# A minibinder for mannose-binding protein C

A phenylalanine on an accessible strand marks this site on the C-type lectin domain of human mannose-binding protein C, offering both an aromatic ring and a backbone for strand pairing.

Target: VGNKFFLTNGEIMTFEKVKALCVKFQASVATPRNAAENGAIQNLIKEEAFLGITDEKTEGQFVDLTGNRLTYTNWNEGEPNNAGSDEDCVLLLKNGQWNDVPCSTSHLAVCE

Starting 72-residue minibinder: QNDIEIVILNFGRKGPALVRVRPSPDRPGYVRLEIVERYDDDEGRWRPAPPQVIEVPERILRAALERLRAAQ

Co-folded model of the target and the binder:
């Protein structure tokens, strides 16, 4: 059984800063791969948090930060809603569902 | 905002645990590691755990970790 964990320092920052913070912990931005992981991250966060998922490379095609396709998603109803075409980043909301947002917004950092 | 919270999905036989790491409130120079919550499979939710707390001098913990890295 894996030793998977998720970690936060409670700080709110832009996606680029979240990536940099996680590198300092020798980790990467949290990316839930199943419902149990999604629930664990949900329990850890008290605010919306960036996930390690973007569509920056191919608009509309959300992949993890290594470029791999996702097999698990938990999009909020009607999402992703790429209403500005600038919403390349993904939040995990307090209710455990996902929204796309601009990467320049600031949200909780969670690492894995 | 000094606190580090970690969810560990396979924390022994009892499943997921939420661990908090913070400066000890009572002992300057100590780090406190505490199991705060565990996931209750029967209830399908996270519940407060009986307290399991370890406090260690930060200086000693740091030295130990450096020794372990140097041995590699």
């Amino acid at each position: 059984v894996g030793n998977k964990f998720f970690l936060t320092n409670g700080e709110i920052m832009t996606f680029e800063k979240v990536k940099a913070l996680c590198v300092k912990f020798q980790a990467s931005v949290a990316t839930p791969r199943n419902a149990a992981e999604n629930g664990a991250i949900q329990n850890l966060i008290k605010e919306e948090a960036f996930l390690g998922i973007t569509d920056e490379k191919t608009e509309g095609q959300f992949v993890d930060l290594t470029g791999n396709r996702l097999t698990y998603t938990n999009w909020n109803e009607g999402e992703p809603n790429n209403a500005g075409s600038d919403e390349d980043c993904v939040l995990l909301l307090k209710n455990g569902q996902w929204n796309d947002v601009p990467c320049s917004t600031s949200h909780l950092a969670v690492c894995e | 905002q000094n606190d580090i919270e970690i969810v560990i999905l396979n924390f022994g036989r009892k499943g997921p645990a939420l661990v908090r790491v913070r400066p000890s409130p009572d002992r300057p120079g100590y780090v406190r590691l505490e199991i705060v919550e565990r996931y209750d499979d029967d209830e399908g939710r996270w519940r407060p755990a009986p307290p399991q707390v370890i406090e260690v001098p930060e200086r000693i913990l740091r030295a130990a970790l450096e020794r372990l890295r140097a041995a590699q």

All structures and binding changes here are computed, and none is confirmed by measurement. Residues belong to the binder unless marked as the target's. Each mutant is made from, and compared with, the best design so far, called the working design.

## The paired strand and its neighbours

Gln1 grazes target Asn9, Glu5 pairs its backbone with target Thr8, and Asn10 rests on target Val1. Leu9 pairs with target Lys4 and packs against it and target Phe6. Can Gln1Ser+Glu5Tyr+Leu9Asp+Asn10Leu be regarded as beneficial?

Prediction: No, it is detrimental. No reliable pose emerges. Charge at the Leu9 contact may be responsible, but the replacements cannot be separated.

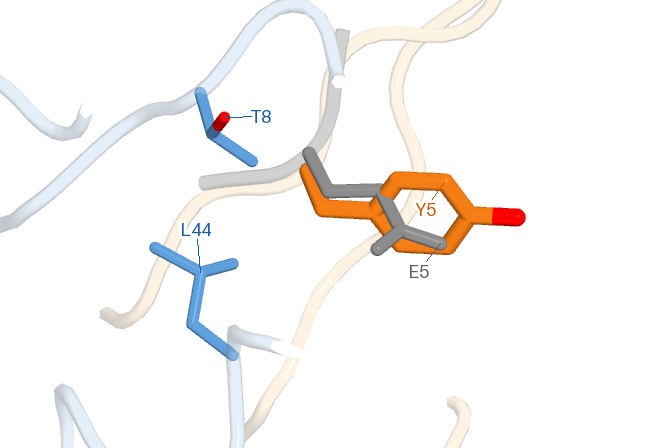
Glu5Tyr near target Thr8 and Leu44, with the old side chain gray, the new one orange and target residues blue. Throughout, dashed lines are the polar contacts of just the one model drawn; the text goes by what most predictions agree on, which may be fewer bonds.

Leu9Ala shortens only the side chain lying against target Lys4 and Phe6. Compared with the working design, has binding improved?

Prediction: No, modelled binding declines. The pose is uncertain, but a methyl group probably cannot cover the surface that leucine does.

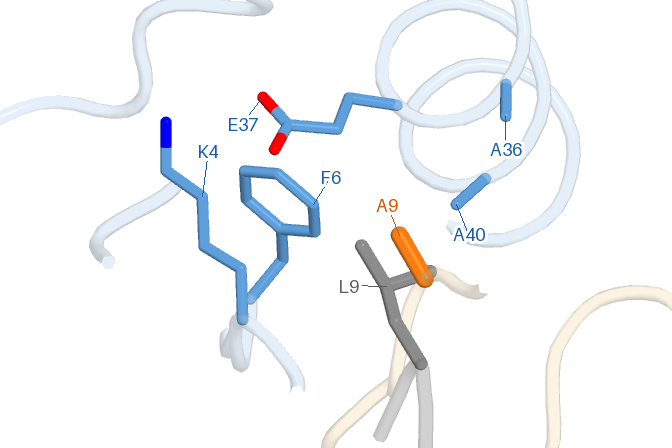
Leu9Ala near target Lys4, Phe6, Ala36, Glu37 and Ala40.

Glu5Ile+Val7Gln+Leu9Phe changes the backbone partners of target Thr8, Phe6 and Lys4, respectively. Val7 also touches target Ala40 and Leu44. Is this mutant at least as good as the working design?

Prediction: No, it falls short. Its contacts are unresolved. Polar glutamine may suit the nonpolar patch poorly, or phenylalanine may crowd its neighbours.

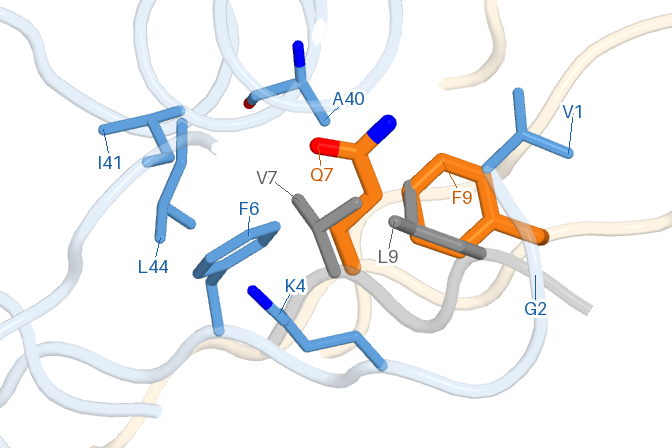
Val7Gln+Leu9Phe near target Lys4, Phe6, Ala40 and Leu44.

Ile4 lies against target Leu7 and Asn9. Does Ile4Gly outperform the working design?

Prediction: No, it underperforms. It cannot be placed with confidence. Glycine has no side chain to pack and probably loosens the strand.

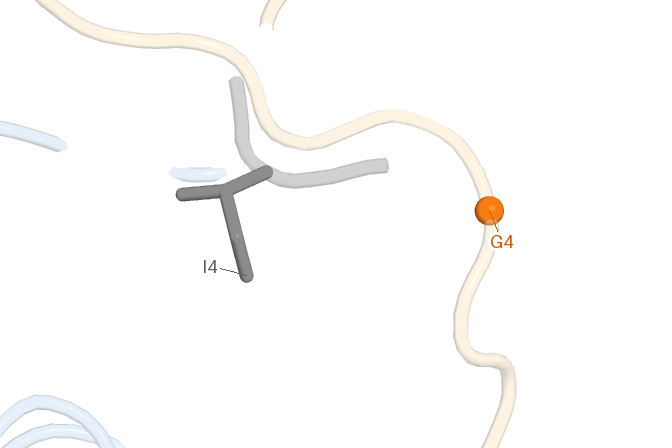
Ile4Gly, with the old binder laid onto the new pose.

Leu9 meets target Lys4 and Phe6, Trp46 rests on target Asn43, and Pro51 has no lasting contact. Does Leu9Tyr+Trp46Phe+Pro51Arg improve complementarity?

Prediction: No, computed binding worsens. The pose is unreliable. Tyrosine may be too bulky at position 9, or phenylalanine too small at 46.

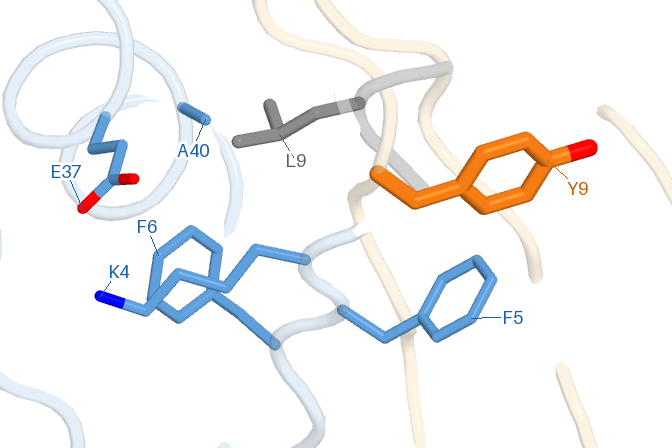
Leu9Tyr near target Lys4, Phe5, Phe6, Glu37 and Ala40.

Asp3 brushes target Thr8 and Asn9, and Ile8 brushes target Lys4 and Phe5, while Val7 and Leu9 pair with the target strand. Does Asp3Thr+Val7Arg+Ile8Gln+Leu9Glu sacrifice binding strength?

Prediction: Yes, expected strength drops. No dependable complex appears, plausibly because a hydrophobic stretch becomes polar and costly to bury.

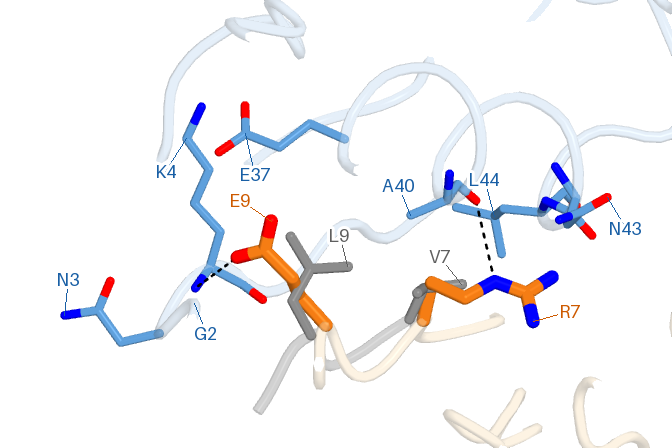
Val7Arg+Leu9Glu near target Lys4, Glu37, Ala40 and Leu44.

Asn10 touches target Val1 at the tip of the chain. Is Asn10Leu alone beneficial?

Prediction: No, it is inconsequential. Although the pose is uncertain, this suggests that asparagine contributes little here. The starting sequence remains the working design.

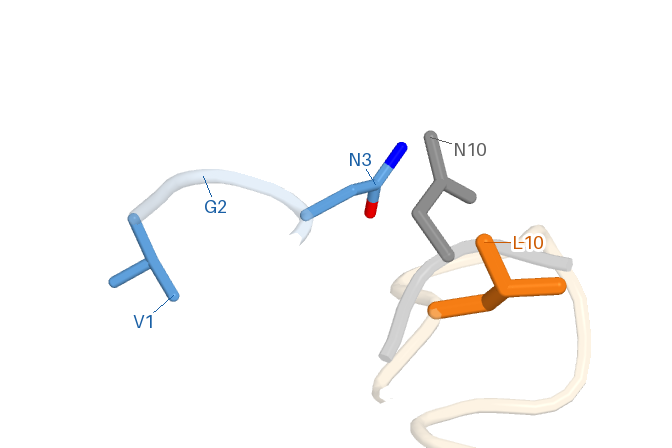
Asn10Leu near target Val1, Gly2 and Asn3.

Ile8 only skims target Lys4 and Phe5. Does Ile8Phe bind better than the working design?

Prediction: Yes, modelled binding improves. Phe8 packs against target Phe5, and Val7 gains packing on target Phe6. The larger ring probably reaches an aromatic surface that isoleucine hardly can. Ile8Phe is carried forward.

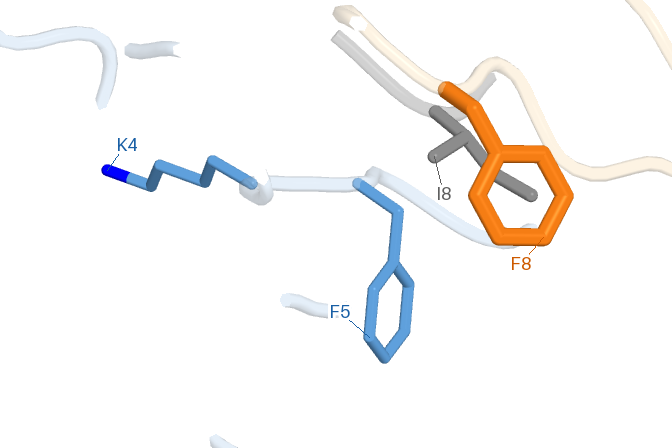
Ile8Phe near target Lys4 and Phe5.

## The sheet face and the binder's helix

Trp46, on the binder's fourth strand, leans on target Asn43. Does Trp46Pro at least match the working design?

Prediction: No, it falls far short. No trustworthy pose remains. Proline removes the broad ring and a backbone hydrogen-bond donor, likely harming both contact and sheet.

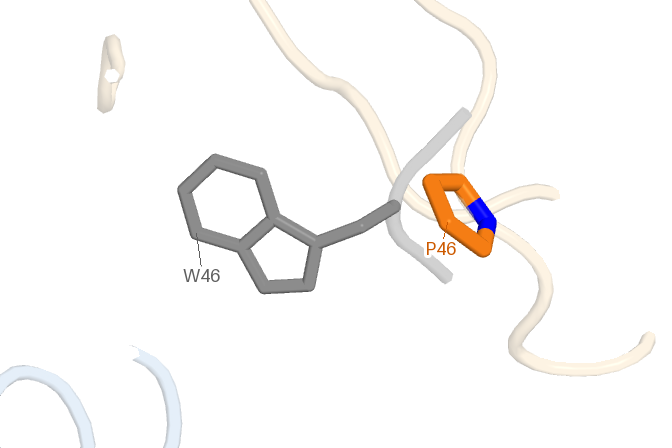
Trp46Pro, with the old binder laid onto the new pose.

Asn2 has no stable contact, Glu5 pairs with target Thr8, Val7 sits among target Phe6, Ala40 and Leu44, and Trp46 meets target Asn43. Does Asn2Asp+Glu5Arg+Val7Ile+Trp46Arg outperform the working design?

Prediction: No, it underperforms by a wide margin. Its placement is unclear. Loss of the tryptophan, crowding at position 7 and repulsion between Arg5 and target Lys46 are all possible causes.

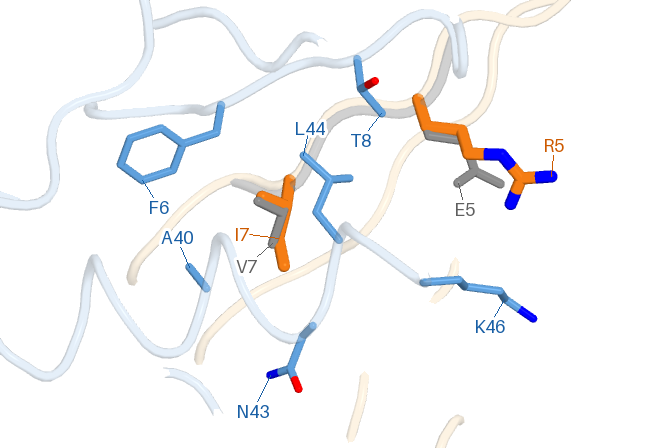
Glu5Arg+Val7Ile near target Phe6, Thr8, Ala40, Leu44 and Lys46.

Leu68, in the binder's helix, has no persistent target contact. Does Leu68Phe improve complementarity?

Prediction: No, computed binding worsens greatly. The pose is unreliable, and the contacts do not explain the loss.

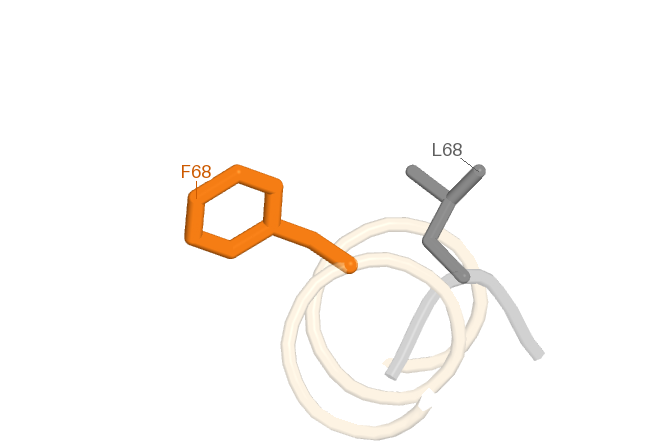
Leu68Phe, with no target residue near enough to draw.

Glu5 pairs with target Thr8, whereas Arg13 and Leu68 lack steady partners on the target. Does Glu5Asp+Arg13Ala+Leu68Phe sacrifice strength?

Prediction: No, expected strength is preserved. Asp5 keeps the pairing. Leu9, Asn10 and Leu18 gain packing on target Phe6, Val1 and Asn43, respectively, while Ile4 loses it on target Asn9. The effect of Phe68 apparently depends on the surrounding sequence. The working design is unchanged.

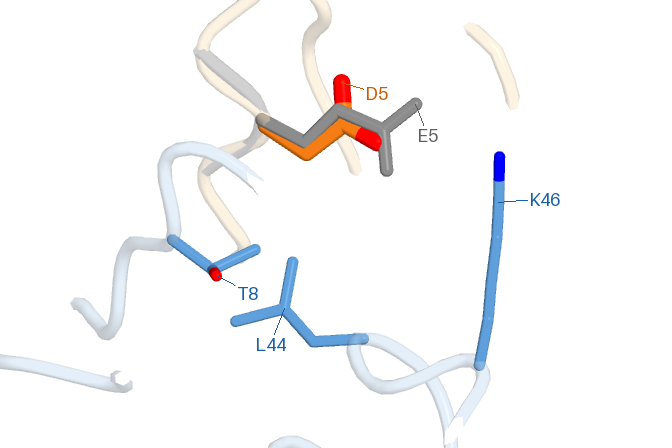
Glu5Asp near target Thr8, Leu44 and Lys46.

Glu37 hydrogen-bonds to target Asn43, while Lys14, Ala64 and Leu68 make no lasting contact. Can Lys14Leu+Glu37Gln+Ala64Leu+Leu68Phe be regarded as beneficial?

Prediction: Yes, slightly. Gln37 keeps the hydrogen bond without a charge, and the other new residues still lack steady contacts. Leu18 gains packing on target Leu44, and Trp46 on target Ala40, so the sheet may sit better against the target helix. All four replacements are kept, with none singled out.

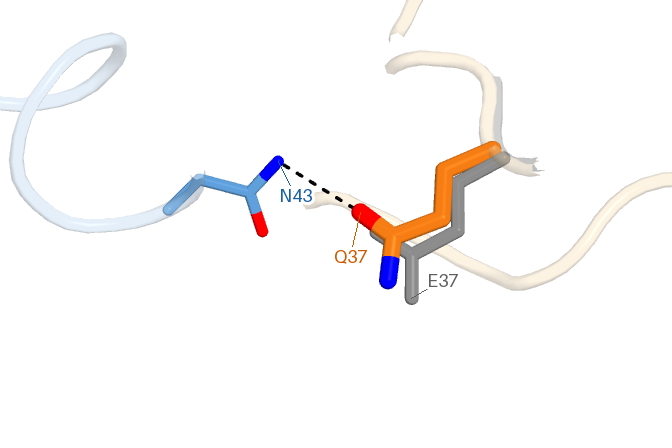
Glu37Gln near target Asn43.

Asp3 grazes target Thr8 and Asn9, Phe8 meets target Phe5, and Trp46 covers target Ala40 and Asn43. Compared with the working design, does Asp3Ser+Phe8Ile+Trp46Phe improve binding?

Prediction: No, modelled binding declines sharply. No convincing pose appears. Undoing the favorable Ile8Phe probably contributes, and the smaller ring at 46 may add to the loss.

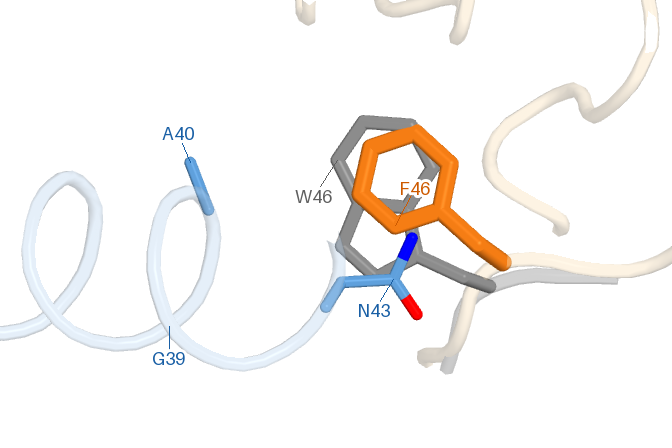
Trp46Phe near target Gly39, Ala40 and Asn43.

## The loops and the rim

Asp41 sits in a loop without a regular target partner. Is Asp41Glu at least as good as the working design?

Prediction: Yes, and it surpasses it. Glu41 has no steady contact either, but Leu65 and Phe68 now pack against target Phe5, and Leu18 against target Asn43. The effect seems indirect, by a route the contacts do not reveal. Asp41Glu is carried forward.

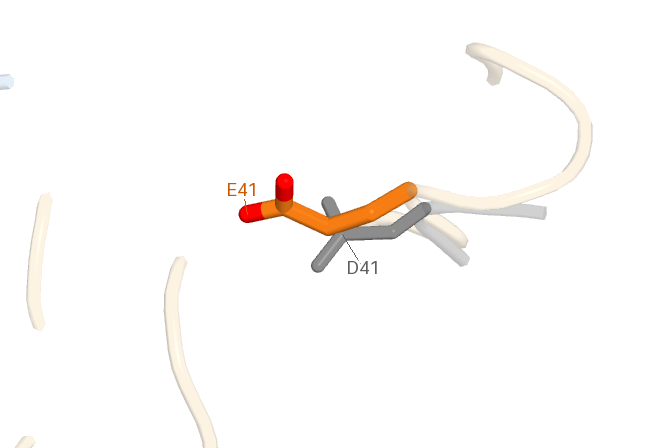
Asp41Glu, with no target residue near enough to draw.

Leu65 now rests on target Phe5. Does Leu65Tyr outperform the working design?

Prediction: No, they perform alike. Tyr65 touches target Phe5 and Phe25 and hydrogen-bonds to the latter's backbone. Asn10 engages target Gly2, and Arg69 moves from target Phe5 to target Gln26, but Leu18 and Ala71 lose target Asn43 and Asn3, respectively. Gains and losses may cancel, and Leu65 stays.

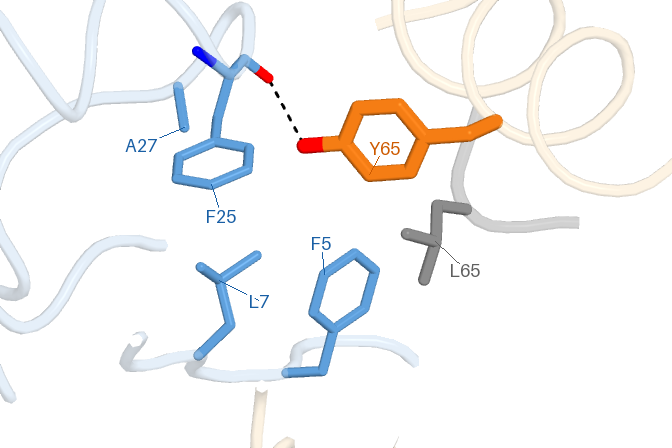
Leu65Tyr near target Phe5, Leu7, Phe25 and Ala27, with the old binder laid onto the new pose.

Glu5 pairs with target Thr8 and now forms a salt bridge with target Lys46. Pro16 and Ile35 have no stable contacts. Does Glu5Asp+Pro16Arg+Ile35Leu improve complementarity?

Prediction: Yes, computed binding improves greatly. Asp5 keeps the pairing but loses the salt bridge, Arg16 just brushes target Ala36, Leu35 makes no lasting contact, and Leu9 stops packing on target Lys4. These contacts do not explain the gain, which might arise within the binder's fold. All three replacements are kept.

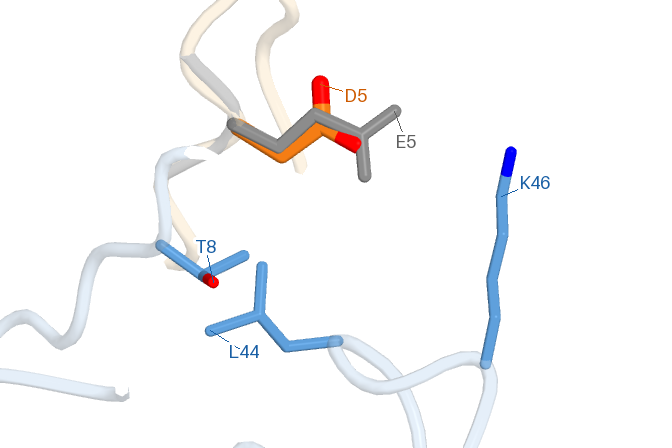
Glu5Asp near target Thr8, Leu44 and Lys46.

## The whole interface

The best design carries Glu5Asp+Ile8Phe+Lys14Leu+Pro16Arg+Ile35Leu+Glu37Gln+Asp41Glu+Ala64Leu+Leu68Phe. It is predicted to bind far better than the start, with a confidently modelled interface.

Final sequence: QNDIDIVFLNFGRLGRALVRVRPSPDRPGYVRLELVQRYDEDEGRWRPAPPQVIEVPERILRALLERFRAAQ

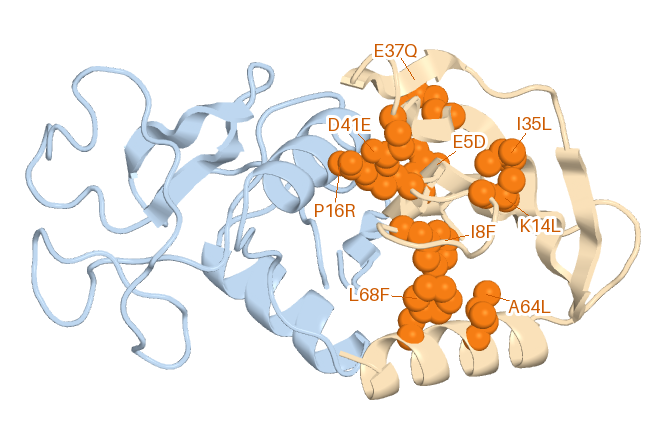
The final complex, with the target pale blue, the binder pale orange and side chains that differ from the start as orange spheres.

The predictions favor a strand whose backbone pairs with target Thr8, Phe6 and Lys4 through positions 5, 7 and 9, with hydrophobic side chains at 4 and 6 through 9. Val7 fits among target Phe6, Ala40 and Leu44. Every mutant replacing Val7 or Leu9 fares worse, although only Leu9Ala isolates one of them.

Target Phe5 appears to want nonpolar cover, especially an aromatic ring at position 8, joined by Ile6, Leu65 and Phe68. Phe68 needs caution, since alone it is strongly unfavorable. Against the target helix, the models favor a broad Trp46, a nonpolar Leu18 and a hydrogen-bond partner for target Asn43 at position 37.

The predictions argue against glycine at 4, proline at 46, a shortened side chain at 9 and, less certainly, polar residues at 7 through 9 or a smaller ring at 46.